Engineer: The target is Btr, a helix-turn-helix transcriptional activator from Methylobacterium, possibly just one domain of it. The binder is a nanobody, and both are numbered sequentially along the chain.

Target: MLERGGGGGALTSSQRVSVAPAHVRRAEEYIRAHLDSVLSLPHLAEKAGSSMRSLQEGFRQFRDSTISDFILAQRLDRWRALILASDPEAKVGDLALSVGLGHLGRAAAAYRDRFGEAPSQTLRQRRR

Starting nanobody: EVQLVESGGGLVQAGGSLRLSCVASGISINNNFYAWYRQPPGNERDWVATIVKEMISYADSVKGRFTVSRDNAKNTLYLQMNSLEPEDTATYYCWDILRLIWGQGTLVTVSS

This is the structural model for those sequences.
Amino acid sequence: MLERGGGGGALTSSQRVSVAPAHVRRAEEYIRAHLDSVLSLPHLAEKAGSSMRSLQEGFRQFRDSTISDFILAQRLDRWRALILASDPEAKVGDLALSVGLGHLGRAAAAYRDRFGEAPSQTLRQRRR
Amino acid sequence: EVQLVESGGGLVQAGGSLRLSCVASGISINNNFYAWYRQPPGNERDWVATIVKEMISYADSVKGRFTVSRDNAKNTLYLQMNSLEPEDTATYYCWDILRLIWGQGTLVTVSS
């Protein structure tokens, strides 16, 4: 749902999607669909129908991100989504593994950087 | 392109049953990362149930009354709702967790 117009009648710039080249869009769709799998640059480039260099440049230009950082951000968002949609007894580490976050300590640090709290804190606030 | 469409909502008397469907198009539901949420009128969206791989979990308020299942051949996720109460009145949404895609919702109204 788009946010109610905070700037008068127009959506904020964060709600507008930049039109990226097809190879960037194909890679993004593939990444979102396969977050629980190993995602390598050569494989992504193949799936995108692009060279590795062109794909890296595309993400830098149109997403202001490296491909690795983009993947990490996608995984962190899903980890939070799973925590919010989980039984109070769920183990946050198992949920991280399910979306491809294998180094739990590093993942937890990145999660805190992105969301301002630890994954366990998110789970605790979610409980009844 | 990729869409989730909920159906099966309607008006039902307290104590009754209803089965909601969520049909996926443009993707297969075999990735097993789905959730049901509901939004009661004038309230925040509440978690109902989640499938992650082989794990199915439920909110305390619906345990024993609601059951999630799926039919991969029909590319459909189901929410069987039994022993419905007026507090179950809400718009029900299915959610593809990996793609962060929501359906449009189906309204369930439980009358006393």

Where does it sit?

Analyst: On target helices bearing Ala33, Arg78, Ala81, Leu82 and Ser98, and on loops carrying Asp36 and Ala85 to Asp87. CDR3 lies against the helices, while CDR2 and the framework meet the loop around Ala85. All structures and outcomes here are computed, and no binder has been made or tested.

Engineer: What happens with A35L in CDR1, plus W95L and L100Y in CDR3?

Analyst: The candidate ranks far worse, with no reliable pose. Binder Ala35 has no steady contact, but Trp95 rests on target Ala81 and Leu100 on target Arg78. Shrinking Trp95 may remove support, though the mutations can't be separated.

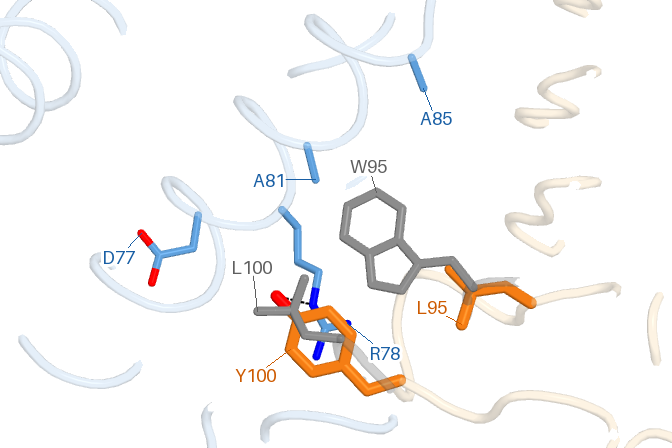
L100Y and W95L near target Asp77, Arg78, Ala81 and Ala85, with old side chains gray, new ones orange and target residues blue. These views use one predicted model apiece and draw its polar contacts as dashes; the text counts only contacts that most of the models share.

Engineer: And L100W alone?

Analyst: The modelled interface improves greatly, making this the current lead. Leucine meets only target Arg78, whereas tryptophan also reaches Arg4, Asp77 and Ala81. Its broad ring probably suits the arginine's long, flat side chain and covers more of the helix. That comes despite binder Trp47 losing its hydrogen bond to the target's Ala85 backbone.

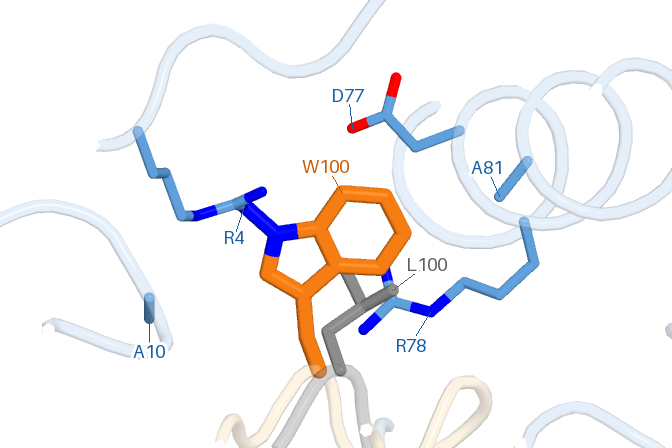
L100W with target Arg4, Asp77, Arg78 and Ala81.

Engineer: What about adding S57D in CDR2 and I97F in CDR3?

Analyst: They are predicted to be strongly deleterious, and the pose becomes uncertain. In the current lead, Ser57 touches target Ser86, and Ile97 lies against target Leu82 while its backbone hydrogen-bonds to Arg78. Aspartate might repel the target's nearby Asp87, or phenylalanine might crowd the helix.

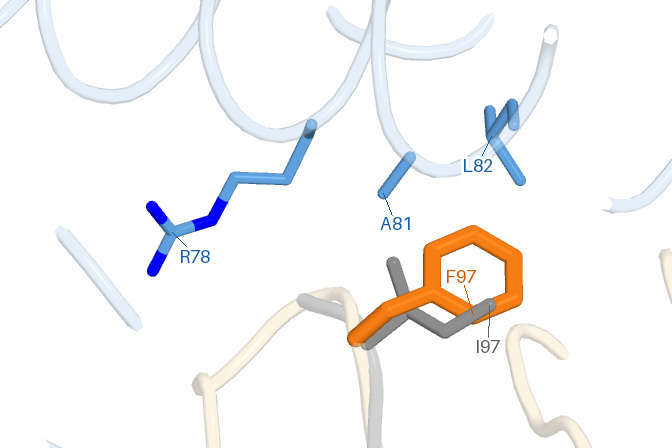
I97F laid onto the earlier design's pose, with target Arg78, Ala81 and Leu82.

Engineer: How does K53L in CDR2 fare with W100Y?

Analyst: It ranks far worse and finds no dependable placement. Binder Lys53 only grazes target Ser98 in the current lead, so the smaller ring at 100 is the likelier cause, though losing a charge could matter too.

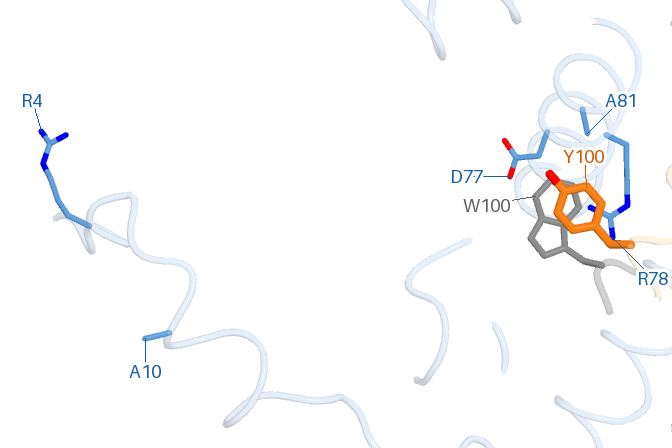
W100Y with target Arg4, Asp77, Arg78 and Ala81.

Engineer: Suppose we combine F33L in CDR1, S57R and W100L?

Analyst: The modelled interface deteriorates sharply, leaving no trustworthy pose. This undoes the beneficial tryptophan, removes the binder ring lying against target Asp36, Leu82 and Ser98, and puts a long side chain beside target Ser86. Each could contribute.

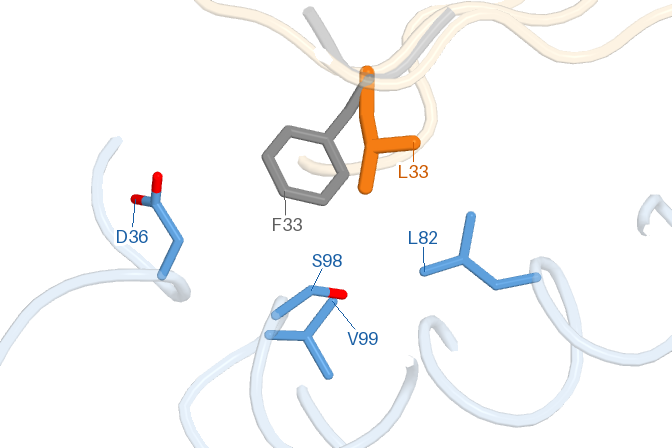
F33L laid onto the earlier design's pose, with target Asp36, Leu82, Ser98 and Val99.

Engineer: What does L98F do in CDR3?

Analyst: It is predicted to be neutral, so Leu98 stays. Phenylalanine keeps the contact with target Leu35 and the backbone hydrogen bond to Arg78, and adds packing against Asp36, Arg78 and Val99. Meanwhile, binder Phe33 loses target Asp36 and binder Thr50 stops packing against Ala85, which may cancel the gain.

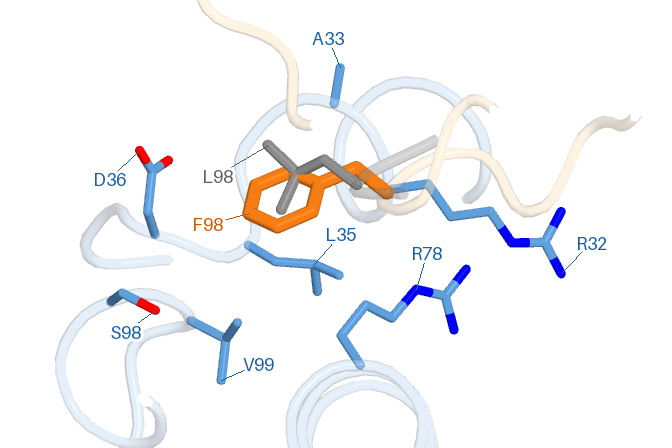
L98F with target Leu35, Asp36, Arg78 and Val99.

Engineer: And F33M together with L98R?

Analyst: That candidate ranks far worse. Methionine keeps target Ser98 and picks up Val99, but lets go of Asp36 and Leu82. Arginine trades target Leu35 for Ala33, hydrogen-bonding to its backbone. The new bond apparently can't make up for the lost hydrophobic packing.

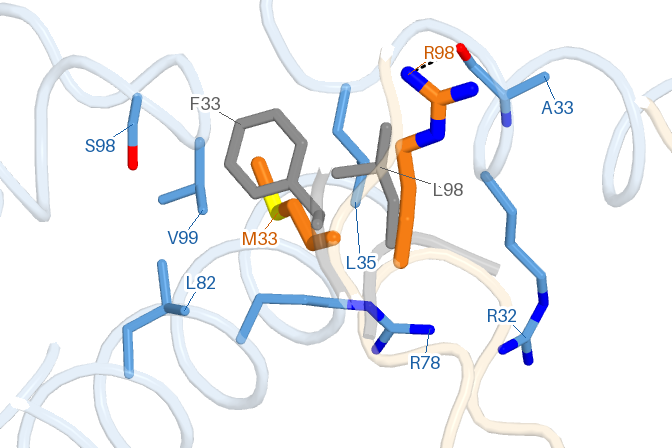
L98R and F33M with target Ala33, Leu35, Leu82, Ser98 and Val99.

Engineer: What about M55A in CDR2 with L98V?

Analyst: The pair is predicted to be highly deleterious, with no settled pose. Binder Met55 only brushes target Leu95, so suspicion falls more on valine, which may be too short to reach target Leu35.

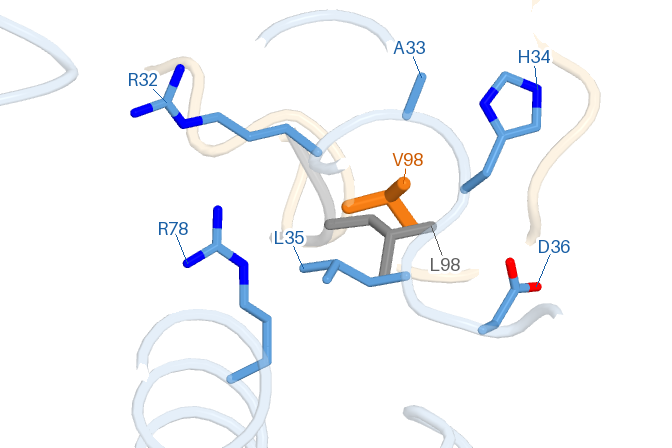
L98V laid onto the earlier design's pose, with target Ala33, Leu35, Asp36 and Arg78.

Engineer: How do F33Y and W100Y do together?

Analyst: They rank far worse, and the nanobody can't be placed reliably. One adds a hydroxyl to the ring by target Leu82 and Ser98, and the other shrinks the ring over target Arg78. Every candidate so far with Tyr100 has an uncertain pose, though always alongside other mutations.

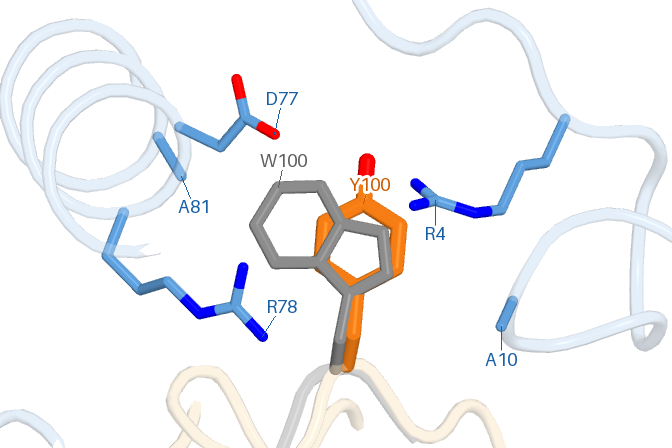
W100Y laid onto the earlier design's pose, with target Arg4, Asp77, Arg78 and Ala81.

Engineer: What comes of I27R in CDR1 and I56P in CDR2?

Analyst: The modelled interface improves, and both join the current lead. Neither position touches the target steadily, before or after. Binder Tyr37 gains packing against target Ala85 as Thr50 loses it, but the contacts don't really explain the result.

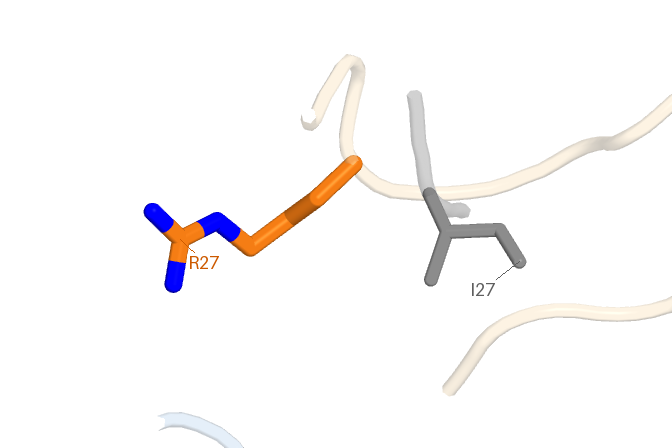
I27R, with the old binder laid onto the new pose and no target residue close enough to draw.

Engineer: And I97F by itself?

Analyst: It ranks far worse. The ring keeps the backbone bond to target Arg78 and adds packing against Ala81, Leu82 and Ala85. However, binder Trp95 loses target Ala81 and binder Tyr37 loses Ala85. The larger side chain seems to displace its neighbours, so touching more of the target needn't help.

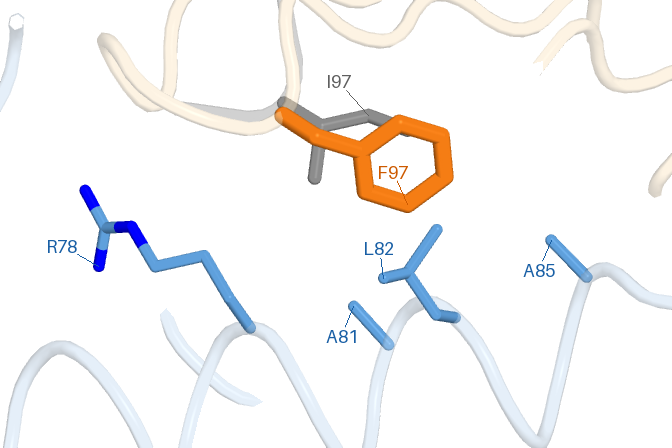
I97F with target Arg78, Ala81, Leu82 and Ala85.

Engineer: What if S28F in CDR1 is paired with S57F?

Analyst: The modelled interface deteriorates badly, and no convincing pose remains. Binder Ser28 has no steady contact, while Ser57 sits against target Ser86. A bulky ring may not fit beside that polar loop, but neither mutation is isolated.

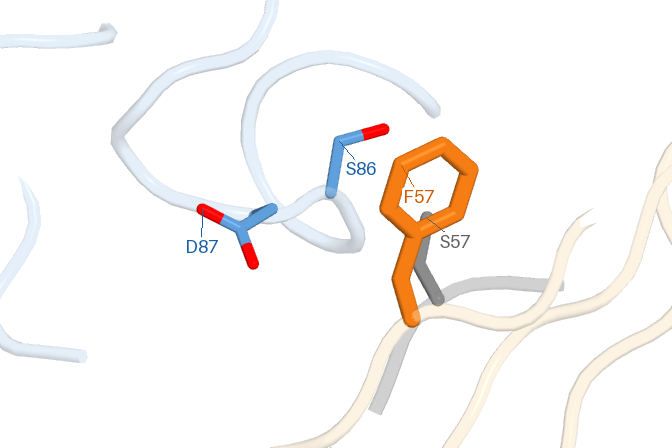
S57F with target Ser86 and Asp87.

Engineer: How about F33Y with T50S in CDR2?

Analyst: This ranks worse. Tyrosine hydrogen-bonds to the target's Ser98 backbone and keeps Leu82, but loses Asp36. Serine preserves threonine's bond to the target's Ala85 backbone. Elsewhere some contacts appear, but binder Ile97 loses its backbone bond to Arg78 and Tyr37 leaves Ala85, which may outweigh them.

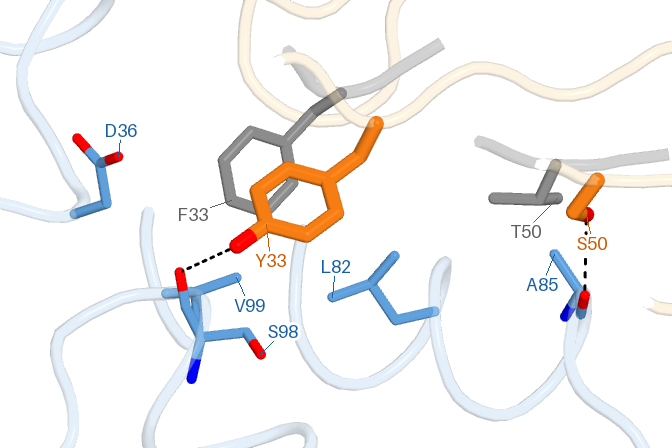
F33Y and T50S with target Asp36, Leu82, Ala85 and Ser98.

Engineer: And L98Y with W100I?

Analyst: They are predicted to be strongly deleterious, with the pose in doubt. Binder Leu98 bonds to target Arg78 through its backbone, and Trp100 covers Asp77, Arg78 and Ala81. Since an aromatic ring is tolerated in L98F, losing tryptophan is the likelier problem.

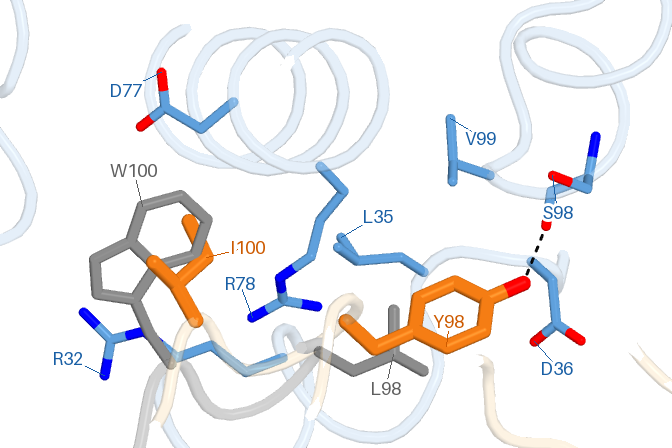
L98Y and W100I with target Leu35, Asp36, Asp77 and Arg78.

Engineer: What do S28F, N31V and F33H do, all in CDR1?

Analyst: The candidate ranks better and becomes the current lead. Unlike serine, Phe28 reaches target Tyr30, Ala33 and His34, a surface suited to an aromatic ring. His33 keeps target Asp36 and gives up Leu82, but hydrogen-bonds to the Ser98 backbone. Position 31 still has no steady contact, while binder Arg27 now forms a salt bridge with target Glu29. The credit can't be divided, but this makes S57F the stronger suspect in its earlier pairing with S28F.

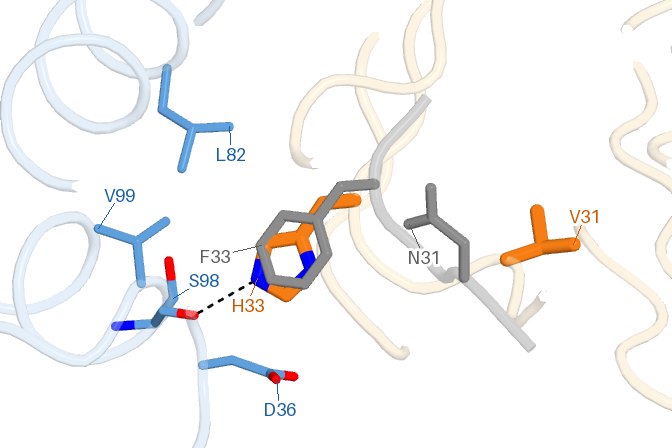
F33H and N31V with target Asp36, Leu82, Ser98 and Val99.

Engineer: What about F28Y with L98G?

Analyst: The modelled interface deteriorates steeply. Tyrosine retains phenylalanine's partners and adds target Glu29. Glycine, though, loses target Leu35 and the backbone bond to Arg78, and binder Ile97 loses its bond there too. Removing the side chain probably leaves a gap and loosens CDR3.

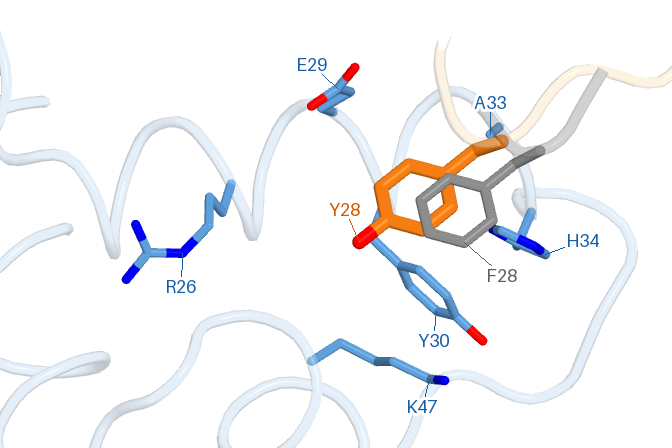
F28Y with target Glu29, Tyr30, Ala33 and His34.

Engineer: And T50P with I97Y?

Analyst: That ranks far worse, without a credible pose. Proline lacks the hydroxyl that likely makes Thr50's bond to the target's Ala85 backbone. Tyrosine brings bulk beside target Leu82, where phenylalanine alone is already deleterious.

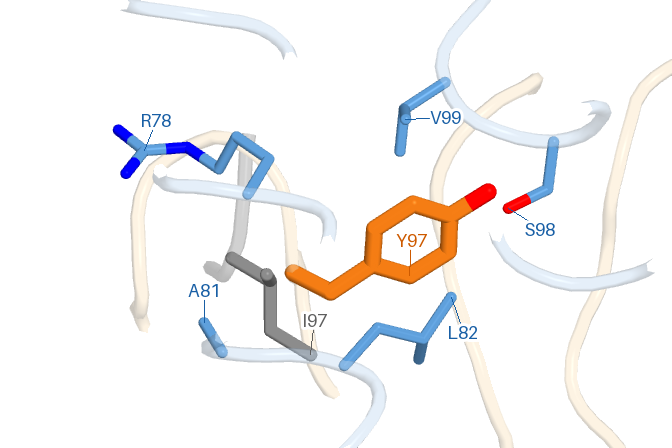
I97Y with target Arg78, Ala81 and Leu82.

Engineer: How do T50I, S57N and L98M fare?

Analyst: Together they are predicted to be highly deleterious. Isoleucine loses the hydrogen bond to target Ala85, and asparagine, like serine, only skims that loop. Methionine keeps target Leu35 and the backbone bond to Arg78, but shifts its packing from Arg78 to Asp36 and Val99. Binder His33 loses target Asp36, and binder Asp60 comes close to the like-charged target Asp87. The lost bond and that repulsion are plausible causes.

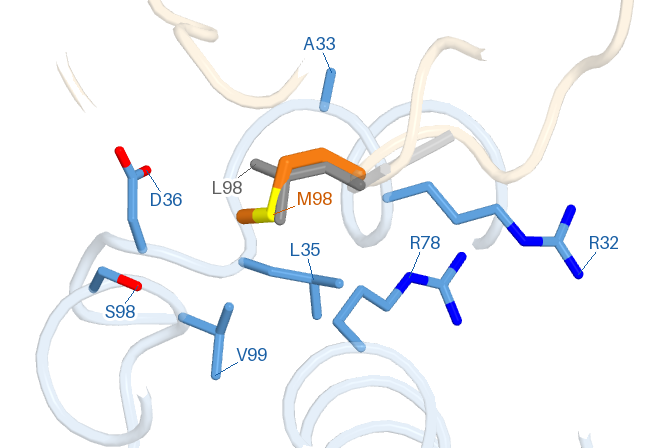
L98M with target Leu35, Asp36, Arg78 and Val99.

Engineer: Which design comes out on top?

Analyst: The one carrying I27R, S28F, N31V, F33H, I56P and L100W. It ranks far better than the start, and its interface is predicted with confidence.

Final nanobody: EVQLVESGGGLVQAGGSLRLSCVASGRFINVNHYAWYRQPPGNERDWVATIVKEMPSYADSVKGRFTVSRDNAKNTLYLQMNSLEPEDTATYYCWDILRWIWGQGTLVTVSS

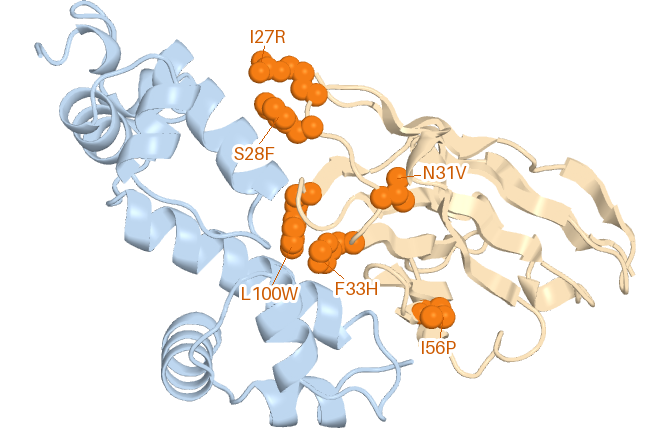
The final complex, with the target pale blue, the binder pale orange and side chains that differ from the start as orange spheres.

Engineer: So what does this target want from a binder?

Analyst: The predictions favor a hydrophobic CDR3 around target Arg78. Tryptophan at binder position 100, covering Asp77, Arg78 and Ala81, has the clearest support. Position 98 suits leucine or phenylalanine against target Leu35, and position 97 suits isoleucine against Leu82, both with backbone bonds to Arg78. Binder Trp95 rests on target Ala81.

In CDR1, they favor Phe28 against target Tyr30, Ala33 and His34, His33 bonding to the Ser98 backbone, and Arg27 pairing with Glu29, though none is isolated. At the target's Ala85 loop, the favored arrangement has binder Tyr37 and Trp47 packing, a hydroxyl at 50 and a small serine at 57. Binder Asp60 also pairs with target Arg128.

Avoid an aromatic ring at binder position 97. On weaker evidence from combined mutations, also avoid shrinking Trp100, short or charged side chains at 98, losing the hydroxyl at 50, and bulk or charge at 57.